# Side-chain choices in a minibinder for a bacteriocin immunity protein

The target is a bacterial bacteriocin immunity protein, or possibly one domain of it. Its binding site spans helices and adjoining loops, mixing hydrophobic, polar and charged side chains.

Target sequence: MENKVIKEIDNLLSLIEQYQLKGVHPQVNTLKELQYSLNHHIKLSTREKINIHNALFIPRGGLSELYYMDVNVVQMRFVNEQLSHAFDTIGKFLID

Starting 64-residue minibinder: MEAEIAETRDEIAAMQEYIALLKGYLRALAGVKGSPPYKRYDKTLKMVQGLLARKQAKLKRLLS

Computed backbone of the complex, before any changes:
């Protein structure tokens, strides 16, 4: 069910805003569009899903390069694990 | 041709196009194979190749 993906998009957007992660404005817009499509039960073709995956993860400066730096190692690990989980969930939905 | 066969062929074509794009990016990074971007693109390539294999198997079943 798409609810898990919707929740992970929400989590990812919240992390980007809360920790002021920069350089991903186009990807944030793409995530919001994807979320809109899922919330409104708009079916996405395989080509559409691949195009979204490419837009999110492949460009230089995209989500694949997003990383949180903190002097607090526990906090740094926690935030980056949440980012990784969101990337995996969203990416798997788009490709799998 | 059935609509499902045509759709599956188009999905396969889309995946093959994406694989070619990813291979291009990996060639550009061949000097830095240990880098985070290389590792991420390689992981993506493997995911799409797996999906392609599954769609090719589906097409075989539809044509049998």
């Amino acid at each position: 069910m798409e609810n898990k993906v919707i929740k992970e998009i929400d989590n990812l957007l919240s992390l980007i805003e809360q920790y002021q992660l920069k350089g991903v404005h186009p990807q944030v817009n793409t995530l919001k569009e994807l979320q809109y499509s899922l919330n409104h039960h708009i079916k996405l073709s395989t080509r559409e899903k691949i195009n979204i995956h490419n837009a999110l993860f492949i460009p230089r400066g995209g989500l694949s390069e997003l990383y949180y730096m903190d002097v607090n190692v526990v906090q740094m690990r926690f935030v980056n694990e949440q980012l990784s989980h969101a990337f995996d969930t969203i990416g798997k939905f788009l490709i799998d | 041709m059935e609509a499902e066969i045509a759709e599956t062929r188009d999905e396969i074509a889309a995946m093959q196009e994406y694989i070619a794009l990813l291979k291009g990016y990996l060639r550009a990074l061949a000097g830095v194979k240990g880098s985070p971007p290389y590792k991420r693109y390689d992981k993506t390539l493997k995911m799409v190749q797996g999906l392609l294999a599954r769609k090719q198997a589906k097409l075989k079943r539809l044509l049998s």

Two binder helices face this site. All structures and binding effects here are predictions from computer-generated interfaces, not measurements. Each design is compared with its parent, the best design so far, and every replacement is in the binder.

## 1. Tyr41→Met/Thr44→Lys

Is Tyr41→Met/Thr44→Lys likely to make the binder stickier? No, likely far less sticky. In the parent's second helix, Tyr41 rests against target Ile58 and hydrogen-bonds to its backbone, while Thr44 meets target His53. The new design cannot be placed reliably on the target, so its contacts are unknown, and neither replacement can be blamed alone.

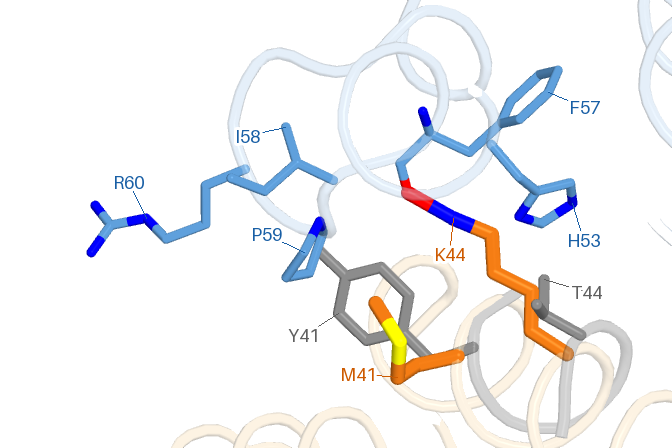
Tyr41→Met/Thr44→Lys near target His53 and Ile58, with old side chains gray, new ones orange and target residues blue. Throughout, dashed lines are the polar contacts of just the one model drawn; the text counts only contacts that most of the models share.

## 2. Tyr18→His/Leu22→Phe

Does Tyr18→His/Leu22→Phe tighten or loosen the modelled complex? It loosens it greatly. In the first helix, Tyr18 lies among target Ile50, His53, Asn54, Ile58 and Ile95, hydrogen-bonding to His53 and the Asn54 backbone. Binder Leu22 also touches target Ile58. No dependable binding arrangement emerges afterward. Histidine may fill the tyrosine's space poorly, or phenylalanine may crowd its surroundings.

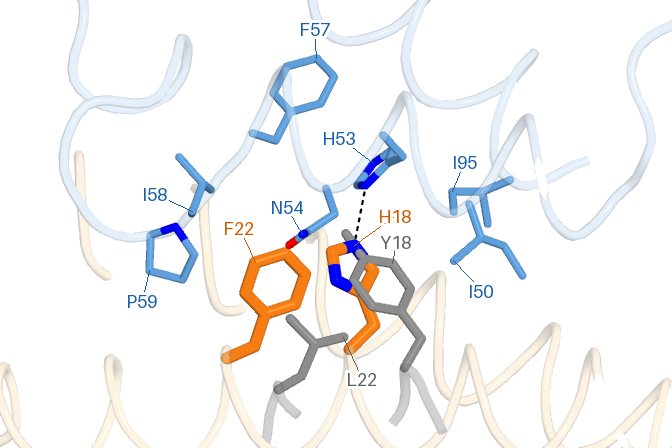
Tyr18→His/Leu22→Phe with target Ile50, His53, Asn54, Ile58 and Ile95.

## 3. Leu51→Ser

Is Leu51→Ser predicted to improve on the parent? Yes, and it is carried forward. Leu51, in the second helix, only grazes target Ile95 and Asp96. Serine sits against Ile95 and hydrogen-bonds to its backbone, which may outweigh the lost contact between binder Leu22 and target Ile58.

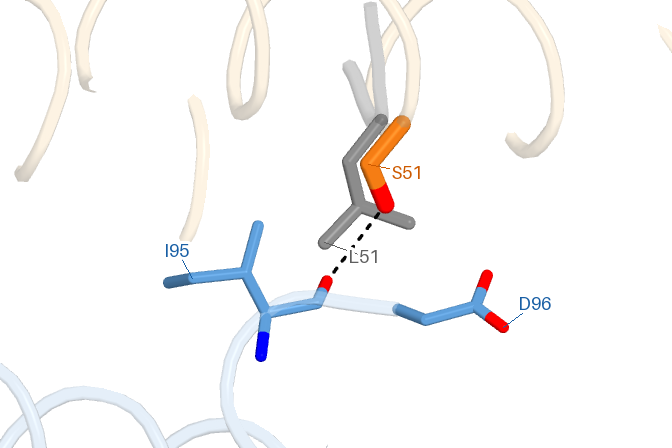
Leu51→Ser beside target Ile95 and Asp96.

## 4. Glu11→Met/Leu21→Lys

If we make Glu11→Met/Leu21→Lys, do we lose predicted affinity? Yes, it falls. In the first helix, methionine preserves Glu11's contact with target Thr46 but loses the hydrogen bond. Position 21 only brushes target Asn54 with either side chain. The missing bond is a plausible cause, though the lysine could contribute.

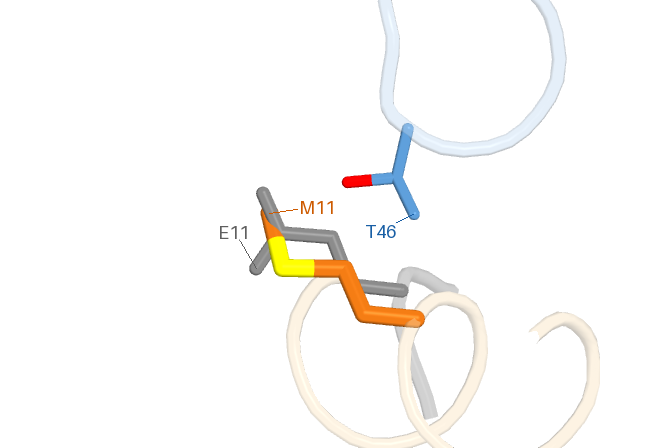
Glu11→Met beside target Thr46.

## 5. Ala14→Tyr

What does Ala14→Tyr do to computed binding strength? It decreases it. Ala14, in the first helix, nestles against target Arg47. Tyrosine also reaches target Ile50 and hydrogen-bonds to target Asn51, but Arg47 loses its salt bridge with binder Glu17 and its packing against binder Asp10. The ring seems to disrupt more than it adds.

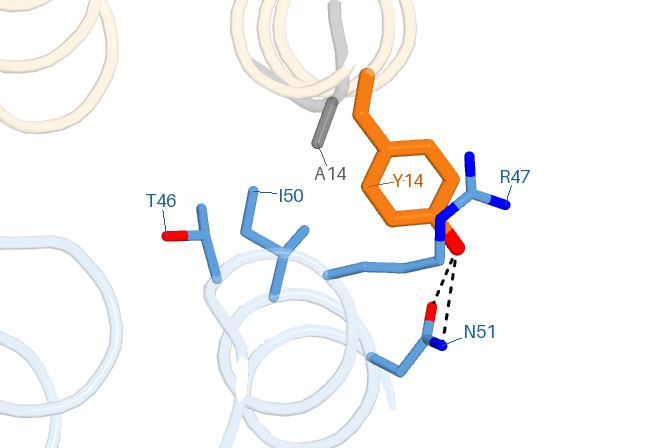
Ala14→Tyr with target Arg47, Ile50 and Asn51.

## 6. Met15→Ala/Arg40→Phe

Would Met15→Ala/Arg40→Phe likely compromise the binder's hold? No, the hold is predicted to tighten, and both replacements are kept. Position 15, in the first helix, remains marginal to the interface. In the second helix, Arg40 touches target Ser64 and hydrogen-bonds to its backbone. Phenylalanine trades that bond for contact with target Phe57.

Binder Tyr25 also shifts from target Ile58 to Pro59 and gains a hydrogen bond to target Asn54. Aromatic packing may explain the gain, although this design does not separate the replacements.

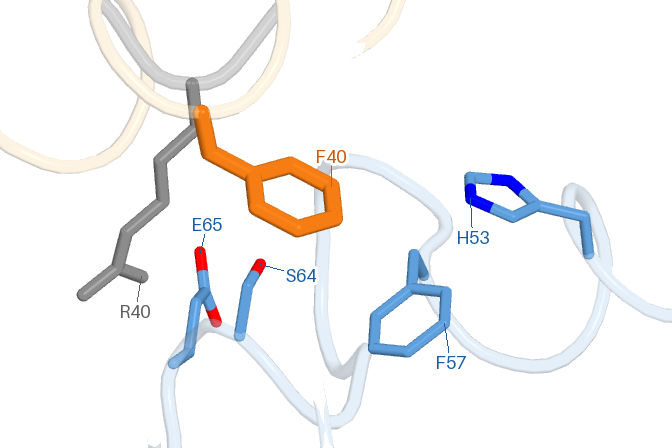
Arg40→Phe with target Phe57 and Ser64.

## 7. Ala14→Glu

Is Ala14→Glu likely to give a stickier binder? No, likely a much less sticky one. Glutamate keeps alanine's contact with target Arg47 and adds a salt bridge and a hydrogen bond to its backbone. However, binder Asp10 loses its own bridge to that arginine. Another acid between binder Asp10 and Glu17 may compete for their partner and concentrate too much negative charge.

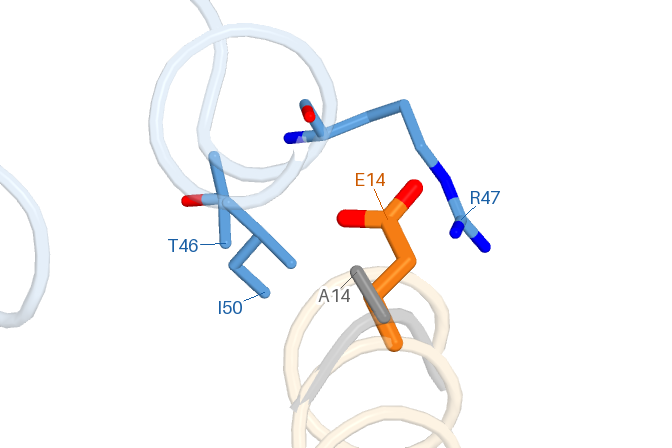
Ala14→Glu with target Thr46, Arg47 and Ile50.

## 8. Phe40→Met

In the model, does Phe40→Met tighten or loosen the complex? It loosens it. Methionine still touches target Phe57 and Ser64, but binder Tyr25 returns to target Ile58, giving up target Pro59 and its bond to Asn54. A flat, rigid ring may support this region better than a flexible chain.

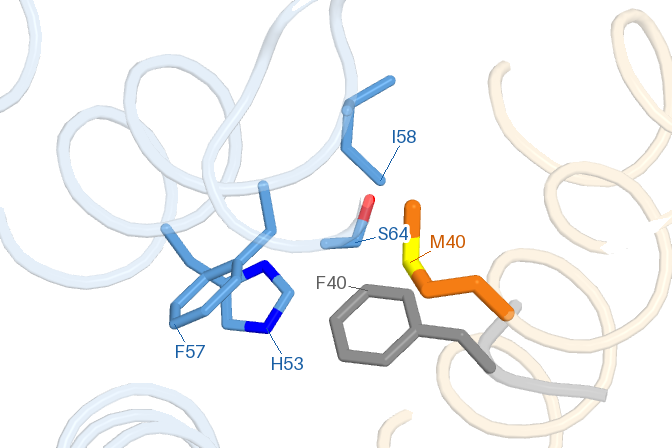
Phe40→Met with target Phe57, Ile58 and Ser64.

## 9. Ala14→Val

Is Ala14→Val a predicted improvement on the parent? No, it is a step backward. Valine retains contact with target Arg47 and adds target Thr46 and Ile50, so the contacts do not explain the loss. Its branched side chain may fit awkwardly, and valine generally suits helices less well than alanine.

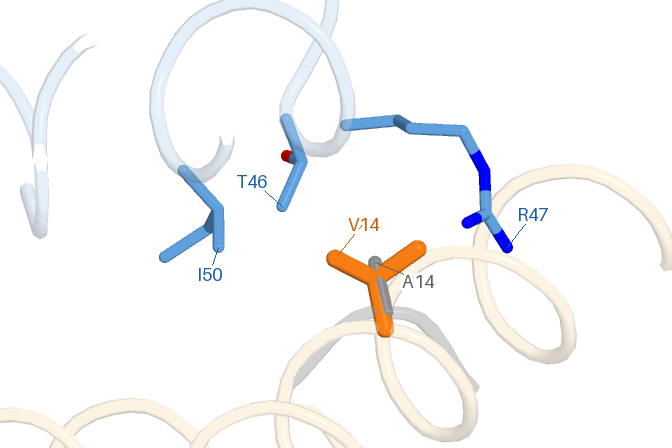
Ala14→Val among target Thr46, Arg47 and Ile50.

## 10. Ser51→Leu

Does Ser51→Leu cost us predicted affinity? No, we gain it, and this design becomes the parent. Serine's hydrogen bond to the target Ile95 backbone disappears, and leucine only skims target Thr46, Ile50, Ile95 and Asp96. Elsewhere, binder Met47 gains contact with target Ile95, and binder Tyr41 bonds to target Ser64, while binder Lys43 approaches the similarly charged target Lys92.

This reverses design 3, yet both steps are favored. The intervening replacements may have changed what suits position 51, but the contacts do not settle this.

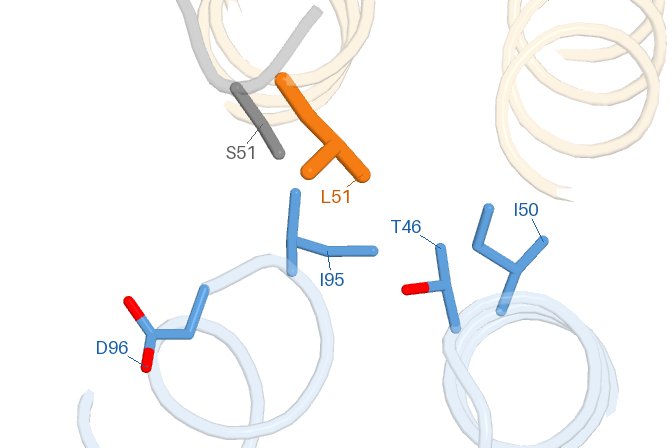
Ser51→Leu with target Thr46, Ile50, Ile95 and Asp96.

## 11. Phe40→Trp/Thr44→His

How does Phe40→Trp/Thr44→His affect binding strength? Predicted strength decreases. In this parent, Phe40 touches target His53 and Phe57, whereas tryptophan touches target Phe57 and Ser64. Position 44 stays against target His53, and binder Tyr41 loses its bond to target Ser64. Either larger side chain might crowd this patch.

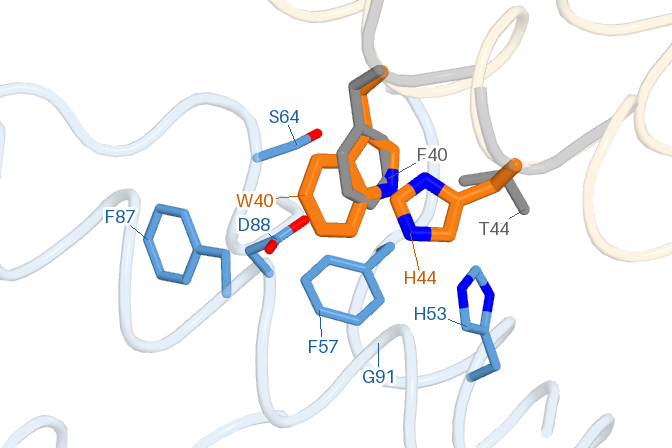
Phe40→Trp/Thr44→His with target His53, Phe57 and Ser64.

## 12. Glu11→Leu/Glu17→Thr

Would Glu11→Leu/Glu17→Thr be expected to compromise the hold? Yes, severely. Leucine touches target Thr46 but cannot reproduce Glu11's hydrogen bond. Further along the first helix, threonine loses Glu17's salt bridge to target Arg47 and finds no lasting partner. These polar losses probably matter, though their shares are unknown and other contacts also rearrange.

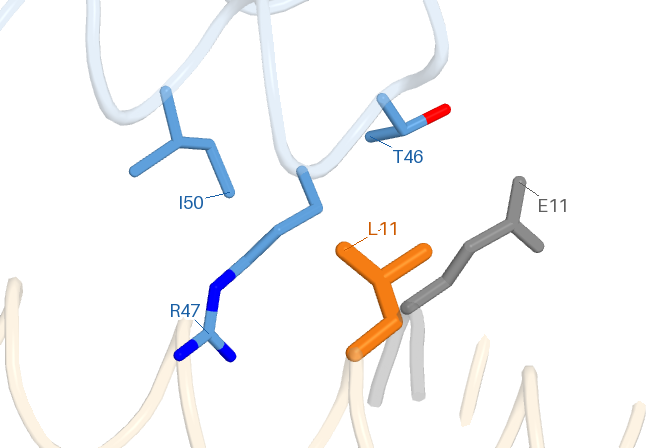
Glu11→Leu near target Thr46, Arg47 and Ile50.

## 13. Glu11→Asp

Is Glu11→Asp likely to make the binder stickier? No, predicted binding is about the same, and the parent stays. Aspartate preserves both the packing and the hydrogen bond with target Thr46, suggesting that the carboxylate matters more than side-chain length.

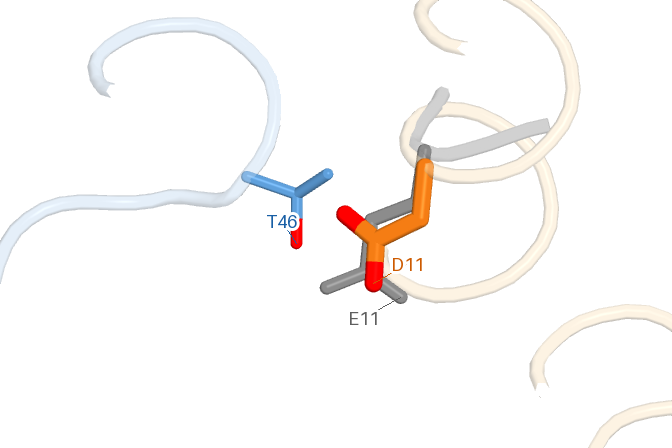
Glu11→Asp beside target Thr46.

## 14. Val48→Arg

Does Val48→Arg make the modelled complex tighter or looser? Much looser. Val48, in the second helix, makes a hydrophobic contact with target Ile95. Arginine keeps it and hydrogen-bonds to target His53 and Asn54, but the whole binder shifts. Target Arg47 loses its bridge to binder Asp10 and its contact with binder Ala14, while target Thr46 loses its bond to binder Glu11. Accommodating a long, charged chain apparently dislodges the first helix.

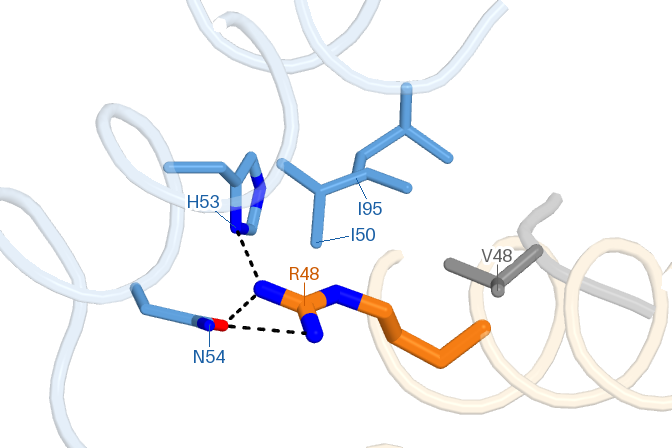
Val48→Arg with target His53, Asn54 and Ile95.

## 15. Ala13→Trp

Is Ala13→Trp predicted to beat the parent? No, they are roughly equal, so alanine stays. Either residue at this first-helix position makes only glancing contact with target Arg47. The added bulk probably lies outside the interface.

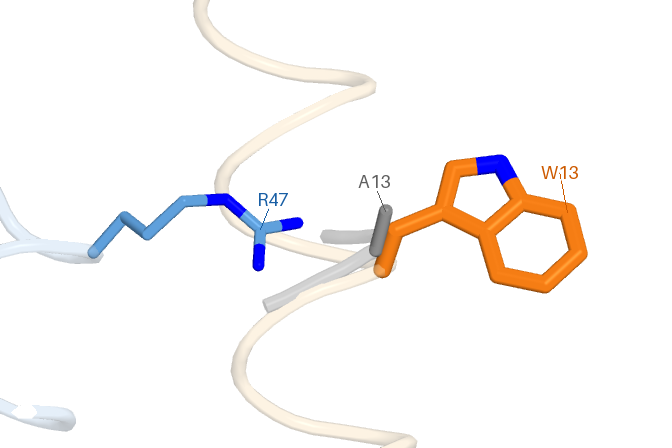
Ala13→Trp near target Arg47.

## 16. Met1→Ser/Tyr41→Thr

If we make Met1→Ser/Tyr41→Thr, does computed affinity fall? No, it rises, and both replacements carry forward. Position 1, at the binder's tip, has no persistent target contact either way. Tyr41 lies against target Pro59 and hydrogen-bonds to target Ser64 and the Phe57 backbone, while threonine scarcely reaches Pro59.

In exchange, binder Tyr18 bonds to the target Asn54 backbone, and binder Tyr25 and Leu29 gain contact with target Ile58 and Pro59, respectively. A smaller residue at 41 may let the first helix settle better, although its effect is not isolated.

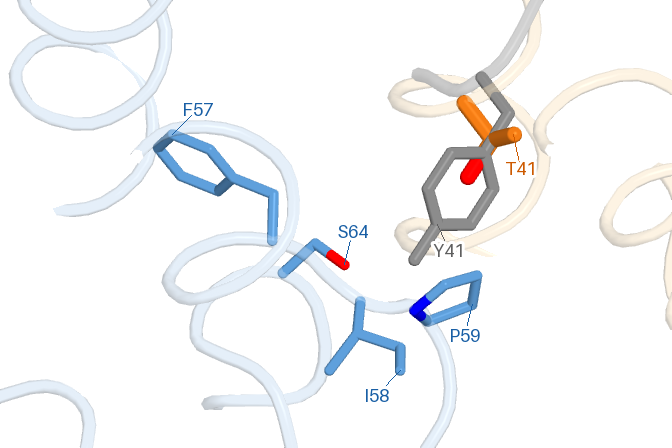
Tyr41→Thr with target Phe57, Ile58, Pro59 and Ser64.

## 17. Ala15→Glu

What is the impact of Ala15→Glu on predicted binding strength? It is essentially unaffected, and the parent is retained. Alanine lightly brushes target Ile50, and glutamate does little more, grazing target Thr46 as well. This peripheral position probably leaves the charge exposed to water.

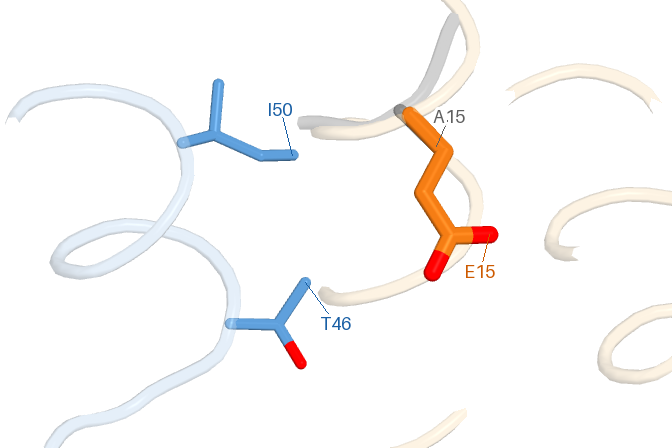
Ala15→Glu near target Thr46 and Ile50.

## 18. Ala14→Trp/Lys43→Tyr

Would Ala14→Trp/Lys43→Tyr likely compromise the hold? Yes, it is predicted to weaken. Tryptophan stays against target Arg47, but binder Asp10 and Glu17 lose their salt bridges to it. In the second helix, tyrosine swaps Lys43's bridge to target Asp88 for a hydrogen bond and removes the positive charge near target Lys92. The disruption around target Arg47 recalls design 5, though either replacement could contribute.

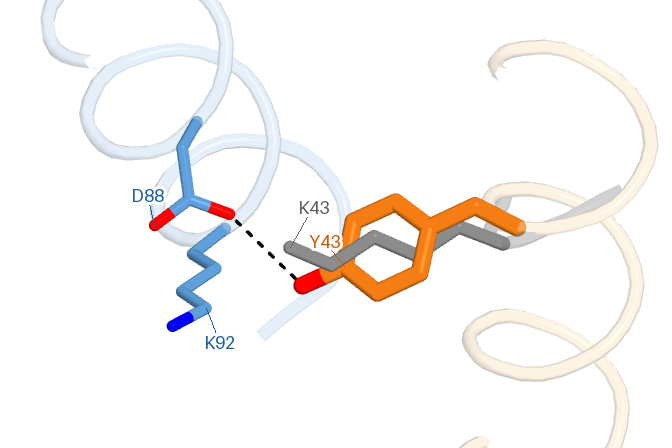
Lys43→Tyr with target Asp88 and Lys92.

## The resulting binder

Design 16 is the best overall, with predicted binding far better than the start. It carries Met1→Ser/Met15→Ala/Arg40→Phe/Tyr41→Thr.

Final sequence: SEAEIAETRDEIAAAQEYIALLKGYLRALAGVKGSPPYKFTDKTLKMVQGLLARKQAKLKRLLS

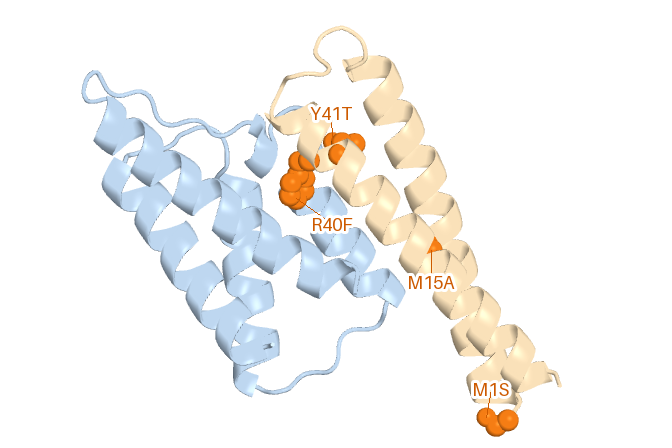
The whole final complex, with the target pale blue, the binder pale orange and side chains that differ from the start as orange spheres.

## What this target wants from a binder

On the binder's first helix, the predictions favor a small alanine at 14, flanked by Asp10 and Glu17, which pair with target Arg47. Either glutamate or aspartate at 11 can hydrogen-bond to target Thr46. Binder Tyr18 combines ring packing with hydrogen bonds around target His53 and Asn54, while binder Tyr25 and Leu29 cover the target's Ile58–Pro59 loop.

On the second helix, they favor phenylalanine at 40 against target Phe57, compact Thr44 against target His53, and hydrophobic Met47 and Val48 against target Ile95. The best design also has threonine at 41 and Lys43 paired with target Asp88. Binder positions 13 and 15 tolerate the replacements tried, and position 51 shows no fixed preference.

The predictions argue against bulk or negative charge at 14, arginine at 48, and removing the acids at 11 and 17 together. New contacts at one position are worth weighing against whatever they displace elsewhere.